Engineer: How does an antibody grip a surface that mixes a glycine-rich loop, acidic side chains and hydrophobic patches? Polar groups that give up water need new partners, while nonpolar ones need a close fit. That is the problem on this DUF6894 domain-containing protein from Sphingomonas.

The target sequence is: MQRYRFQFGDVGGFAGETLESDHSSGEDAMCDAARTAAEMLKEQAQAGPGLNGFTITIVGPDGQAVGGIEVLIRGPSDRL

The starting antibody Fv is: VH: EVHLVESGGALVKPGGSLKLSCAASGFTIKFKSISWVRQTPDKRLEWVATIAGYLGSQYYPDSVKGQFTISRDNAKNTLYLQMSSLKSEDTAMYYCSIHASVDTAYWGQGTSVTVSS VL: DVLMTQTPLSLPVSLGDQASISCKSSQSLLDFFGHNRLEWYLQKPGQSPKLLVYKASNLGSGVPDRFSGSGSGTDFTLKISRVEAEDLGTYYCFQTSNSTMAFGGGTKLEIK

Predicted structure:
């Protein structure tokens, strides 16, 4: 088990929230990030209007990014 | 339609305390990062606090760390800024701000805080 | 903390001129996904700031195409191809990188 960091970024604006978690590999960390992203999207949709995209960057034990997940929500204003 | 209304600004003496409110309508603030930004009399903009969307973690610049506390009440859809040990350099217009979507940022009209003897 | 240096502080123009405003950061604003976390705002007197550009080069909602943002990493530019009266006010760059957020010092766009 090694220490990973998930860095959460909102659409536009703040991108500094972090969560540490232990995983046996970068692949396991990526799977957990995917489950987290799915839960975040579900919770945001259930909370009411204002659903936004977000990102999760996965930072490995050496401080290097090993991967990431970007969730994009497209509405009429995103057509640029 | 998204709408933010700040309130609670006042004239206070140095060393005093004040709690600002930002009432949100047209969207829910739960699970969204929402910030306080102040504008000083010389028109500079300064970020002063964010409550983050996923875990609700609180972030501050070093200039106000330990002095300001951001919080929210999801049931009231309202953001707060508790300010303590106020100084003359805290005199500013205080705005709350959020990205409602990637290409749209909302700001309230602001609430004025004056710290003066 | 990321330092944001915005120039010029004042930019006198005639209507119809092109205007160019520079913003430099002390650290790269490029994130893992290839986005520069840099925004431009316009504040007119008596109003709240309004978003003009997000992610360095994408126009905000309802922003006319005479505005354009460019740059990557640490060096960014906002251009106005033909200044109109409604463009007058103070422009701010704003970085939202993962450690802190910070505004540039502002550029007042005003008539000569």
């Amino acid at each position: 088990m090694q220490r990973y960091r998930f860095q959460f970024g909102d659409v536009g604006g703040f991108a500094g929230e972090t969560l540490e978690s232990d995983h046996s590999s970068g692949e396991d960390a990526m799977c957990d990030a995917a489950r987290t992203a799915a839960e975040m999207l579900k919770e945001q949709a259930q909370a009411g209007p204002g659903l936004n995209g977000f990102t999760i960057t996965i930072v490995g034990p050496d401080g290097q990014a090993v991967g990431g997940i970007e969730v994009l929500i497209r509405g009429p204003s995103d057509r640029l | 339609e998204v709408h933010l209304v700040e309130s609670g600004g006042a004239l206070v003496k140095p060393g005093g305390s004040l709690k600002l409110s930002c009432a949100a309508s047209g969207f829910t603030i739960k699970f969204k990062s929402i910030s306080w930004v102040r504008q000083t009399p010389d028109k500079r903009l300064e970020w002063v606090a964010t409550i983050a969307g996923y875990l609700g973690s609180q972030y501050y610049p070093d200039s106000v760390k330990g002095q300001f506390t951001i919080s929210r009440d999801n049931a009231k859809n309202t953001l707060y800024l508790q300010m303590s040990s106020l100084k003359s350099e805290d005199t500013a217009m205080y705005y709350c701000s959020i990205h409602a979507s990637v290409d749209t940022a909302y700001w309230g009209q602001g609430t004025s805080v004056t710290v003066s003897s | 903390d990321v330092l944001m240096t915005q120039t010029p502080l004042s930019l006198p123009v005639s209507l119809g001129d092109q205007a160019s405003i520079s913003c430099k950061s002390s650290q790269s604003l490029l994130d893992f996904f290839g986005h520069n976390r840099l925004e431009w705002y316009l504040q007119k007197p008596g109003q709240s700031p309004k978003l003009l550009v997000y992610k360095a080069s994408n126009l905000g909602s309802g922003v006319p195409d005479r505005f354009s943002g460019s740059g990557s990493g640490t060096d960014f530019t906002l251009k106005i191809s033909r200044v109109e009266a409604e463009d007058l006010g103070t422009y701010y760059c704003f970085q939202t990188s993962n450690s802190t957020m910070a505004f540039g010092g502002g550029t007042k766009l005003e008539i000569k």

Analyst: All structures and effects here are computed, by comparing predicted interfaces, and none is measured. Numbering runs sequentially along each chain. Antibody residues carry VH or VL, and all others belong to the target. The baseline is the best design so far.

Engineer: Is the VH Ser33Asn/Gly53Lys plus VL Phe33Lys variant predicted to bind more strongly?

Analyst: No, far more weakly. The lysines form salt bridges, VH Lys53 with Asp10 and VL Lys33 with Glu70. But VL Phe33, in CDR-L1, lies across Thr55, Ile56 and Gly68 to Glu70, and that packing disappears. VH Asn33 trades serine's hydrogen bonds to Asp10 for contact with Phe14, and the pose shifts. Pairing charges apparently cannot make up for all this.

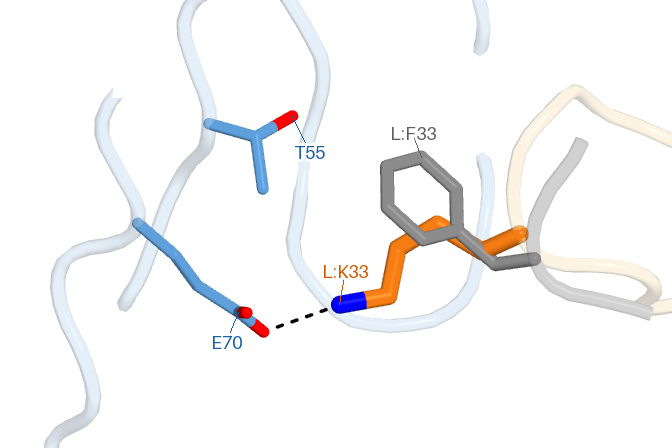
VL Phe33Lys near target Thr55 and Glu70, with the old binder laid onto the new pose, the old side chain gray, the new one orange and target residues blue. Throughout, dashed lines are the polar contacts of just the one model drawn; the text follows the consensus of the predictions, so the two can differ.

Engineer: I'm tempted to drop VH Val102Ala plus VL Phe32Asp. Would that mean missing a better binder?

Analyst: No, drop it; predicted binding falls steeply. VL Phe32 covers Thr57, Ala65, Gly67 and Gly68, whereas aspartate only grazes Thr57. VH Ala102, in CDR-H3, loses valine's contact with Val11, and the pose moves again. Both replacements remove nonpolar surface, a plausible cause.

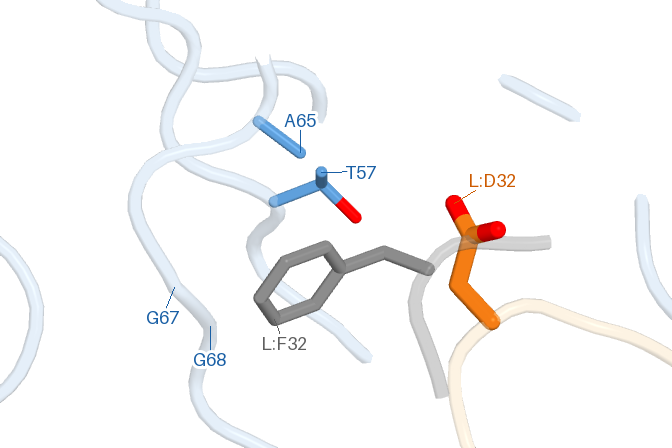
VL Phe32Asp beside target Thr57, Ala65, Gly67 and Gly68.

Engineer: Claim: VH Ser33Trp/Leu55Ser and the baseline are predicted to bind about equally. True or false?

Analyst: False; the variant is predicted to bind worse. In CDR-H1, VH Trp33 reaches Phe8, Gly9, Asp10 and Glu17 but gives up the hydrogen bonds to Asp10. In CDR-H2, VH Ser55 adds a bond to Glu17 and loses Leu19, while VH Gly56 and VH Ser57 lose their backbone bonds to Glu17. The bulky ring may disturb this polar network.

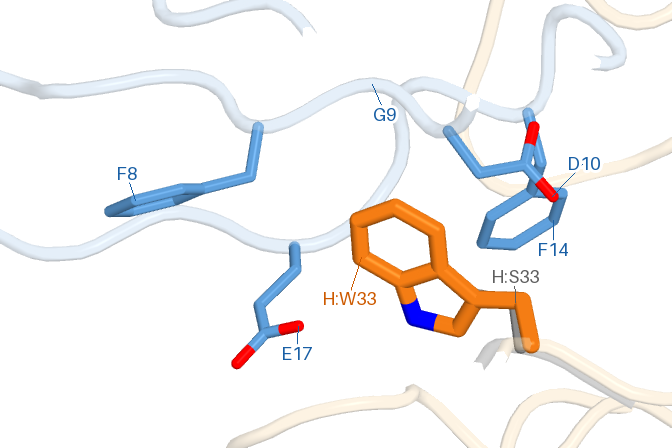
VH Ser33Trp among target Phe8, Asp10, Phe14 and Glu17.

Engineer: Does the model favor VH Ser57Thr plus VL Phe32Asn/Arg37Lys over the baseline?

Analyst: No, it appears to bind more weakly. VH Thr57 keeps serine's contacts with Glu17, which points suspicion at CDR-L1. There VL Asn32 retains only Thr57 from the ring's footprint. VL Lys37 still bonds to the Gly13 backbone but loses arginine's contacts with Asp10 and Ala15.

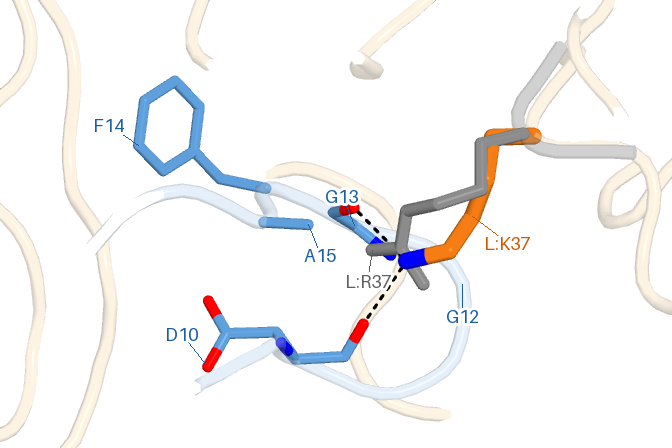
VL Arg37Lys beside target Asp10, Gly13 and Ala15.

Engineer: Would leaving out VH Thr50Asp/Ala52Val cost us a better binder?

Analyst: No, modelled binding declines sharply. Both original CDR-H2 residues rest against Phe14. VH Asp50 finds no stable partner, and VH Val52 only brushes Phe8 and Glu17. Neighboring VH Tyr54 also loses Phe8 and its backbone bond to Glu17. A charge and added bulk probably suit this aromatic contact poorly.

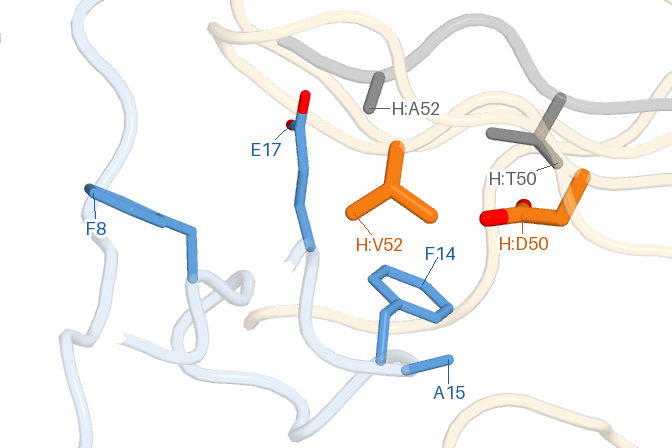
VH Thr50Asp/Ala52Val near target Phe8, Phe14 and Glu17.

Engineer: Claim: VH Ser33Asn plus VL Asn98Gly matches the baseline in predicted binding. True or false?

Analyst: False; it is predicted to bind better and becomes the baseline. VH Asn33 preserves the hydrogen bonds to Asp10 and adds packing there. In CDR-L3, VL Gly98 gives up a bond to Gln7 and pairs backbone to backbone with Ala15 and Gly16. Either could be responsible. VH Asn33 also belongs to the first variant, so a poor combination need not condemn every member.

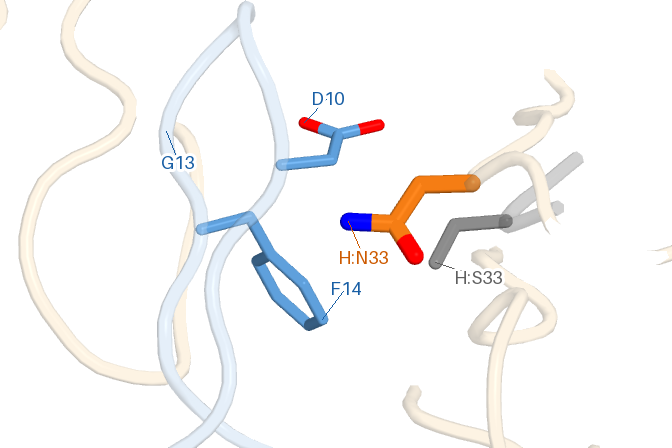
VH Ser33Asn beside target Asp10, Gly13 and Phe14.

Engineer: Is VH Tyr54Ile/Leu55Ile expected to bind more strongly?

Analyst: No, much more weakly. VH Ile54 still meets Phe8 and Met40, and VH Ile55 touches Glu17 but loses Leu19. Both lose their backbone bonds to Glu17, as does VH Ser57. Two adjacent beta-branched residues may distort the loop.

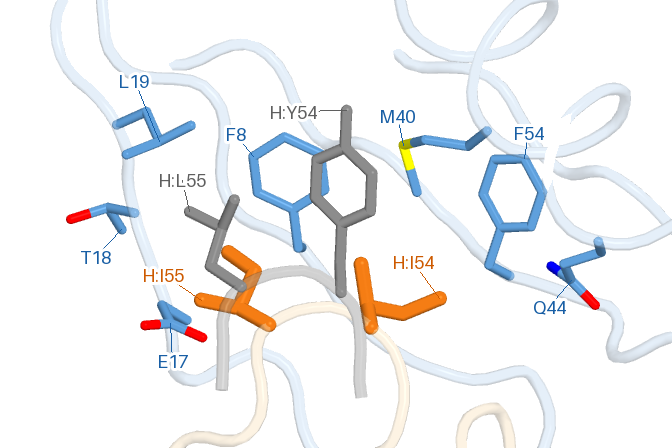
VH Tyr54Ile/Leu55Ile near target Phe8, Glu17, Leu19 and Met40.

Engineer: Suppose I drop VH Tyr54Ile plus VL Thr96Ser. Do I miss a better binder?

Analyst: No, predicted binding drops a long way. This time VH Ile54 keeps Phe8, Met40 and the backbone bond to Glu17. VL Ser96, in CDR-L3, retains its bonds to Gly12 and Phe14 but loses packing on Gly13, and VL His35 no longer packs against Glu70. Such modest changes do not explain so large a loss.

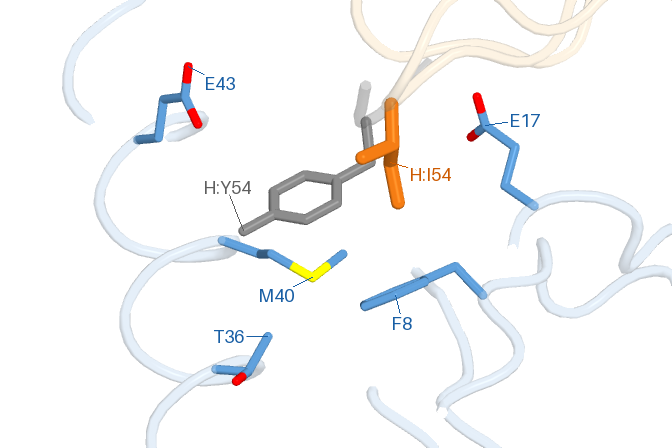
VH Tyr54Ile near target Phe8, Glu17 and Met40.

Engineer: True or false: VH Phe27Tyr/Val102Leu plus VL Thr96Ser is predicted to tie with the baseline?

Analyst: False; it is predicted to bind better, and all three replacements carry forward. VH Tyr27, in CDR-H1, reaches Gly50, where phenylalanine has no lasting contact. The longer VH Leu102 turns a glancing touch on Val11 into packing. VL Ser96 lies against Gly13 and bonds to the Phe14 backbone. Credit cannot be divided, but serine's presence here makes VH Ile54 the likelier culprit in the previous variant.

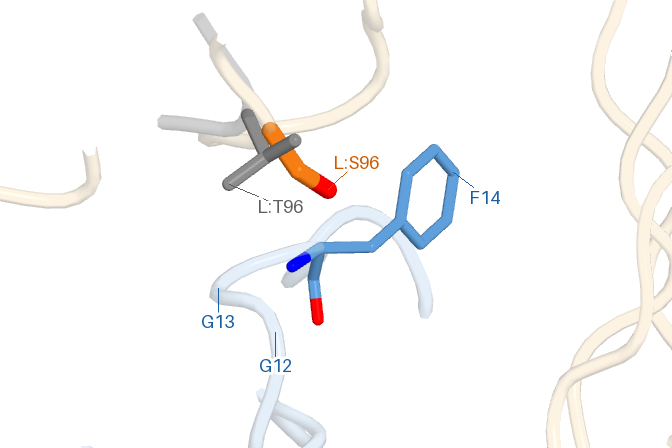
VL Thr96Ser beside target Gly12, Gly13 and Phe14.

Engineer: Is VH Tyr27Ser/Tyr54Trp predicted to bind more tightly?

Analyst: No, it appears weaker. VH Ser27 only skims Pro49 and Gly50, and adjacent VH Thr28 loses a bond to the Pro49 backbone. VH Trp54 keeps Phe8 and Met40, exchanging Thr36 for Glu39 and Glu43 on the target helix. The larger ring may fit less well, or the loosened CDR-H1 may account for the decline.

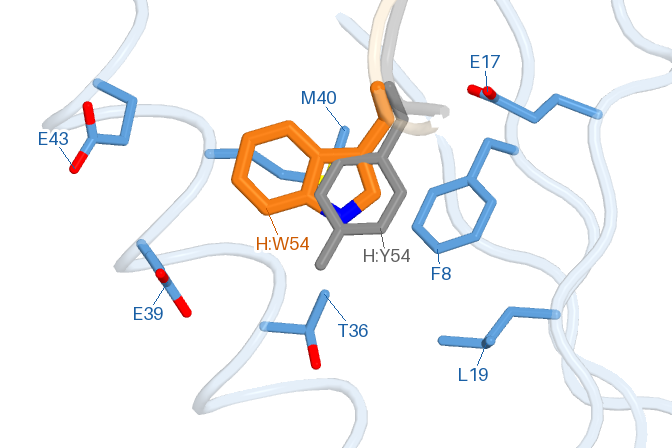
VH Tyr54Trp among target Phe8, Thr36, Glu39, Met40 and Glu43.

Engineer: I'm tempted to drop VH Tyr54Ile/Leu55Gly plus VL His35Asn. Would I miss a better binder?

Analyst: No, computed binding is far weaker. VH Ile54 holds only Met40, losing Phe8 and Thr36. VH Gly55 loses Leu19, and both backbone bonds to Glu17 go. VL Asn35 keeps histidine's bond to Glu70 without its packing. Every variant with VH Ile54 fares badly, suggesting a preference for the ring, though that replacement never comes alone.

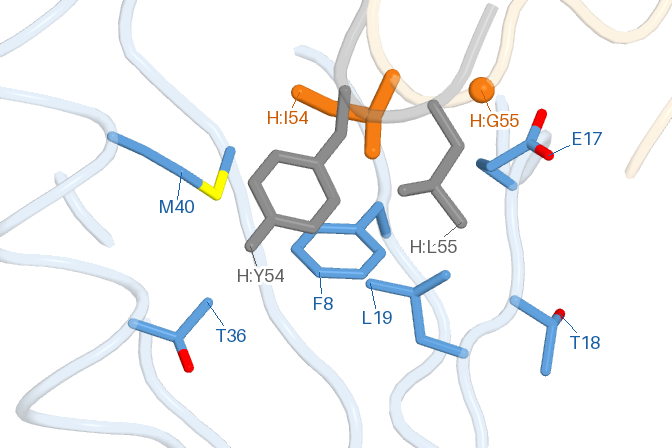
VH Tyr54Ile/Leu55Gly near target Phe8, Glu17, Leu19 and Met40.

Engineer: Claim: VH Phe31Ser/Gly56Ser and the baseline are expected to bind about equally. True or false?

Analyst: True, they are predicted to be about equal, and the baseline stays. VH Ser31 gives up phenylalanine's packing on Glu43, Gln44 and Ala47, and VH Ser56 loses the backbone bond to Glu17. These contacts may be dispensable, though the predictions do not show why.

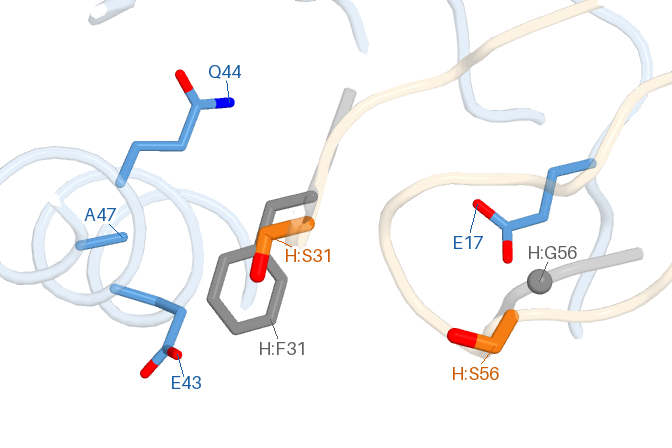
VH Phe31Ser/Gly56Ser near target Glu17, Glu43, Gln44 and Ala47.

Engineer: Is VH Asp103Thr plus VL Arg37Gln predicted to bind more strongly?

Analyst: Yes, it appears stronger and becomes the baseline. In CDR-H3, VH Asp103 has no stable partner, whereas threonine packs against Asp78 and hydrogen bonds to it. Putting a hydroxyl in place of a like charge plausibly relieves repulsion. VL Gln37 stays against Gly13 but loses arginine's bond to the Val11 backbone, so its share is unclear.

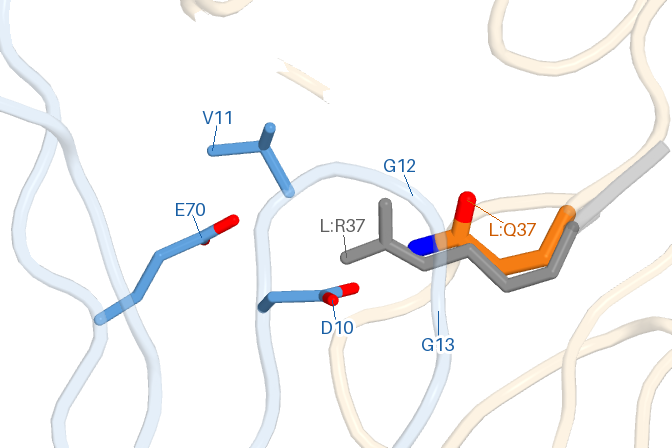
VL Arg37Gln near target Val11, Gly12 and Gly13.

Engineer: If I set aside VH Tyr27Phe plus VL Ser96Thr/Gly98Asn, do I lose a better binder?

Analyst: No, these reversions greatly weaken predicted binding. In the baseline, VH Tyr27 packs on Gly50 and bonds to its backbone. Phenylalanine does neither, and VH Thr28 loses its hold on Ala47 through Pro49. VL Thr96 loses Gly13 and bonds to Gly12 instead of Phe14. VL Asn98 keeps the backbone pairing and regains Gln7. The losses cluster in CDR-H1, hinting that the tyrosine hydroxyl anchors it.

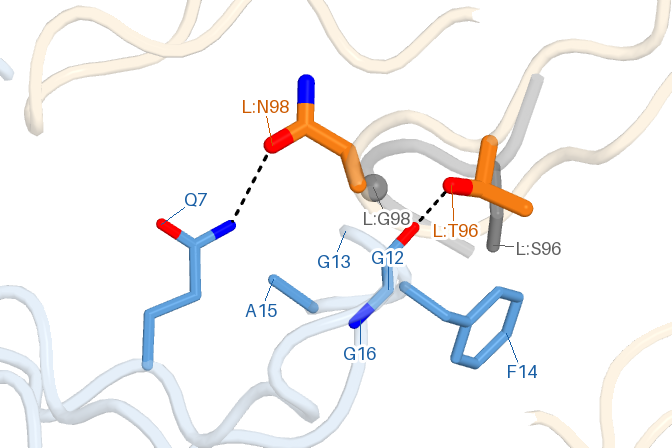
VL Ser96Thr/Gly98Asn beside target Gln7 and Gly12 through Gly16.

Engineer: Claim: VH Tyr27Thr/Thr28Ile plus VL Ser96Asp is level with the baseline in the predictions. True or false?

Analyst: False; it is predicted to bind far worse. VH Thr27 scarcely reaches Gly50. VH Ile28 still packs against Ala47 and Gly48 but loses threonine's bonds to Pro49. VL Asp96 keeps Gly13 and Phe14, though a charge against the target's backbone may be costly to strip of water.

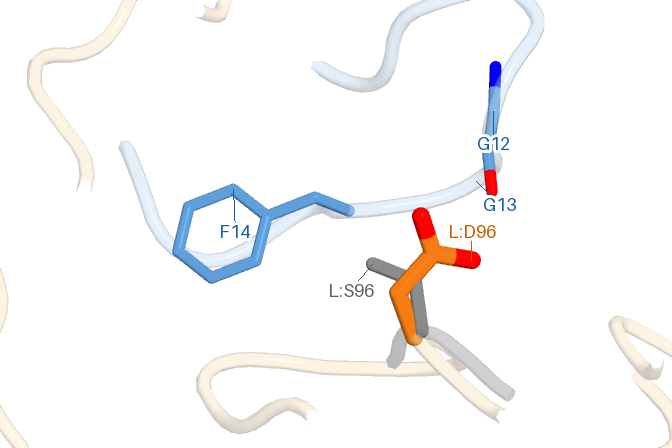
VL Ser96Asp beside target Gly12, Gly13 and Phe14.

Engineer: Should VL Phe33Leu/Gly98Ser bind more strongly, according to the model?

Analyst: No, it appears to bind more weakly. VL Leu33 keeps Thr55 and Glu70 but loses Gly68 and Ile69, suggesting that a flat ring covers these strands better. VL Ser98 pairs with Ala15 but no longer Gly16, and VL Ser96 slips off Gly13.

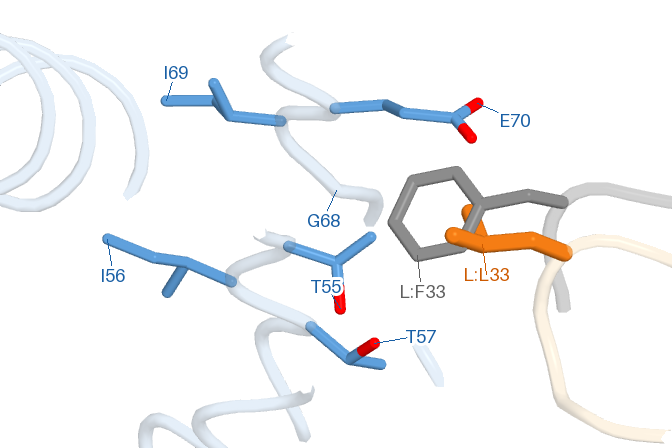
VL Phe33Leu near target Thr55, Gly68, Ile69 and Glu70.

Engineer: Would dropping VH His99Arg/Ala100Gly mean missing a better binder?

Analyst: No, predicted binding is about the same, so the baseline stands. In CDR-H3, VH Arg99 packs on Val11 instead of Gly12 and keeps the backbone bond to Asn52. VH Gly100 loses its own bond to Asn52, while VH Leu102 picks up Leu72. These exchanges may simply cancel.

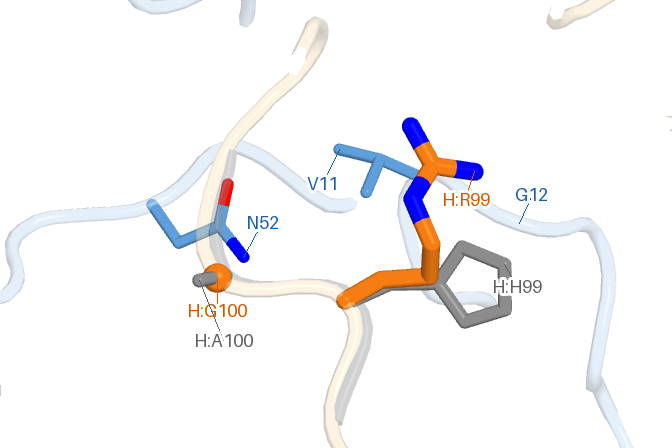
VH His99Arg/Ala100Gly near target Val11, Gly12 and Asn52.

Engineer: Which design comes out best overall?

Analyst: The one with VH Phe27Tyr/Ser33Asn/Val102Leu/Asp103Thr and VL Arg37Gln/Thr96Ser/Asn98Gly. It is predicted to bind far better than the start, with a confidently modelled interface.

Its sequence is: VH: EVHLVESGGALVKPGGSLKLSCAASGYTIKFKNISWVRQTPDKRLEWVATIAGYLGSQYYPDSVKGQFTISRDNAKNTLYLQMSSLKSEDTAMYYCSIHASLTTAYWGQGTSVTVSS VL: DVLMTQTPLSLPVSLGDQASISCKSSQSLLDFFGHNQLEWYLQKPGQSPKLLVYKASNLGSGVPDRFSGSGSGTDFTLKISRVEAEDLGTYYCFQSSGSTMAFGGGTKLEIK

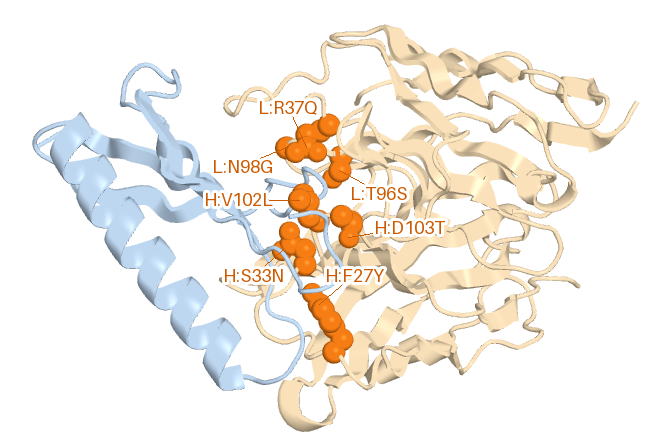
The whole final complex, with the target pale blue, the binder pale orange and side chains that differ from the start as orange spheres.

Engineer: So what does this target want from a binder?

Analyst: With the caveat that replacements always come in groups, the predictions favor aromatic rings on the nonpolar patches: VL Phe32 and VL Phe33 across the target's strands, and VH Tyr54 against Phe8 and Met40. Around Phe14 they favor compact, uncharged residues, namely VH Thr50, VH Ala52, VL Ser96 and VL Gly98.

Exposed backbone is best met by VH Tyr27 and VH Thr28, bonding to Gly50 and Pro49. For the acidic residues, the predictions favor neutral hydrogen-bonding partners: VH Asn33 at Asp10, VH Thr103 at Asp78, and the CDR-H2 backbone with VH Ser57 at Glu17. VH positions 31, 56, 99 and 100 look more tolerant.

They disfavor trading the key rings for charged or smaller side chains, crowding VH position 33, placing aspartate near Phe14, and loosening CDR-H2 from Glu17 at several positions at once.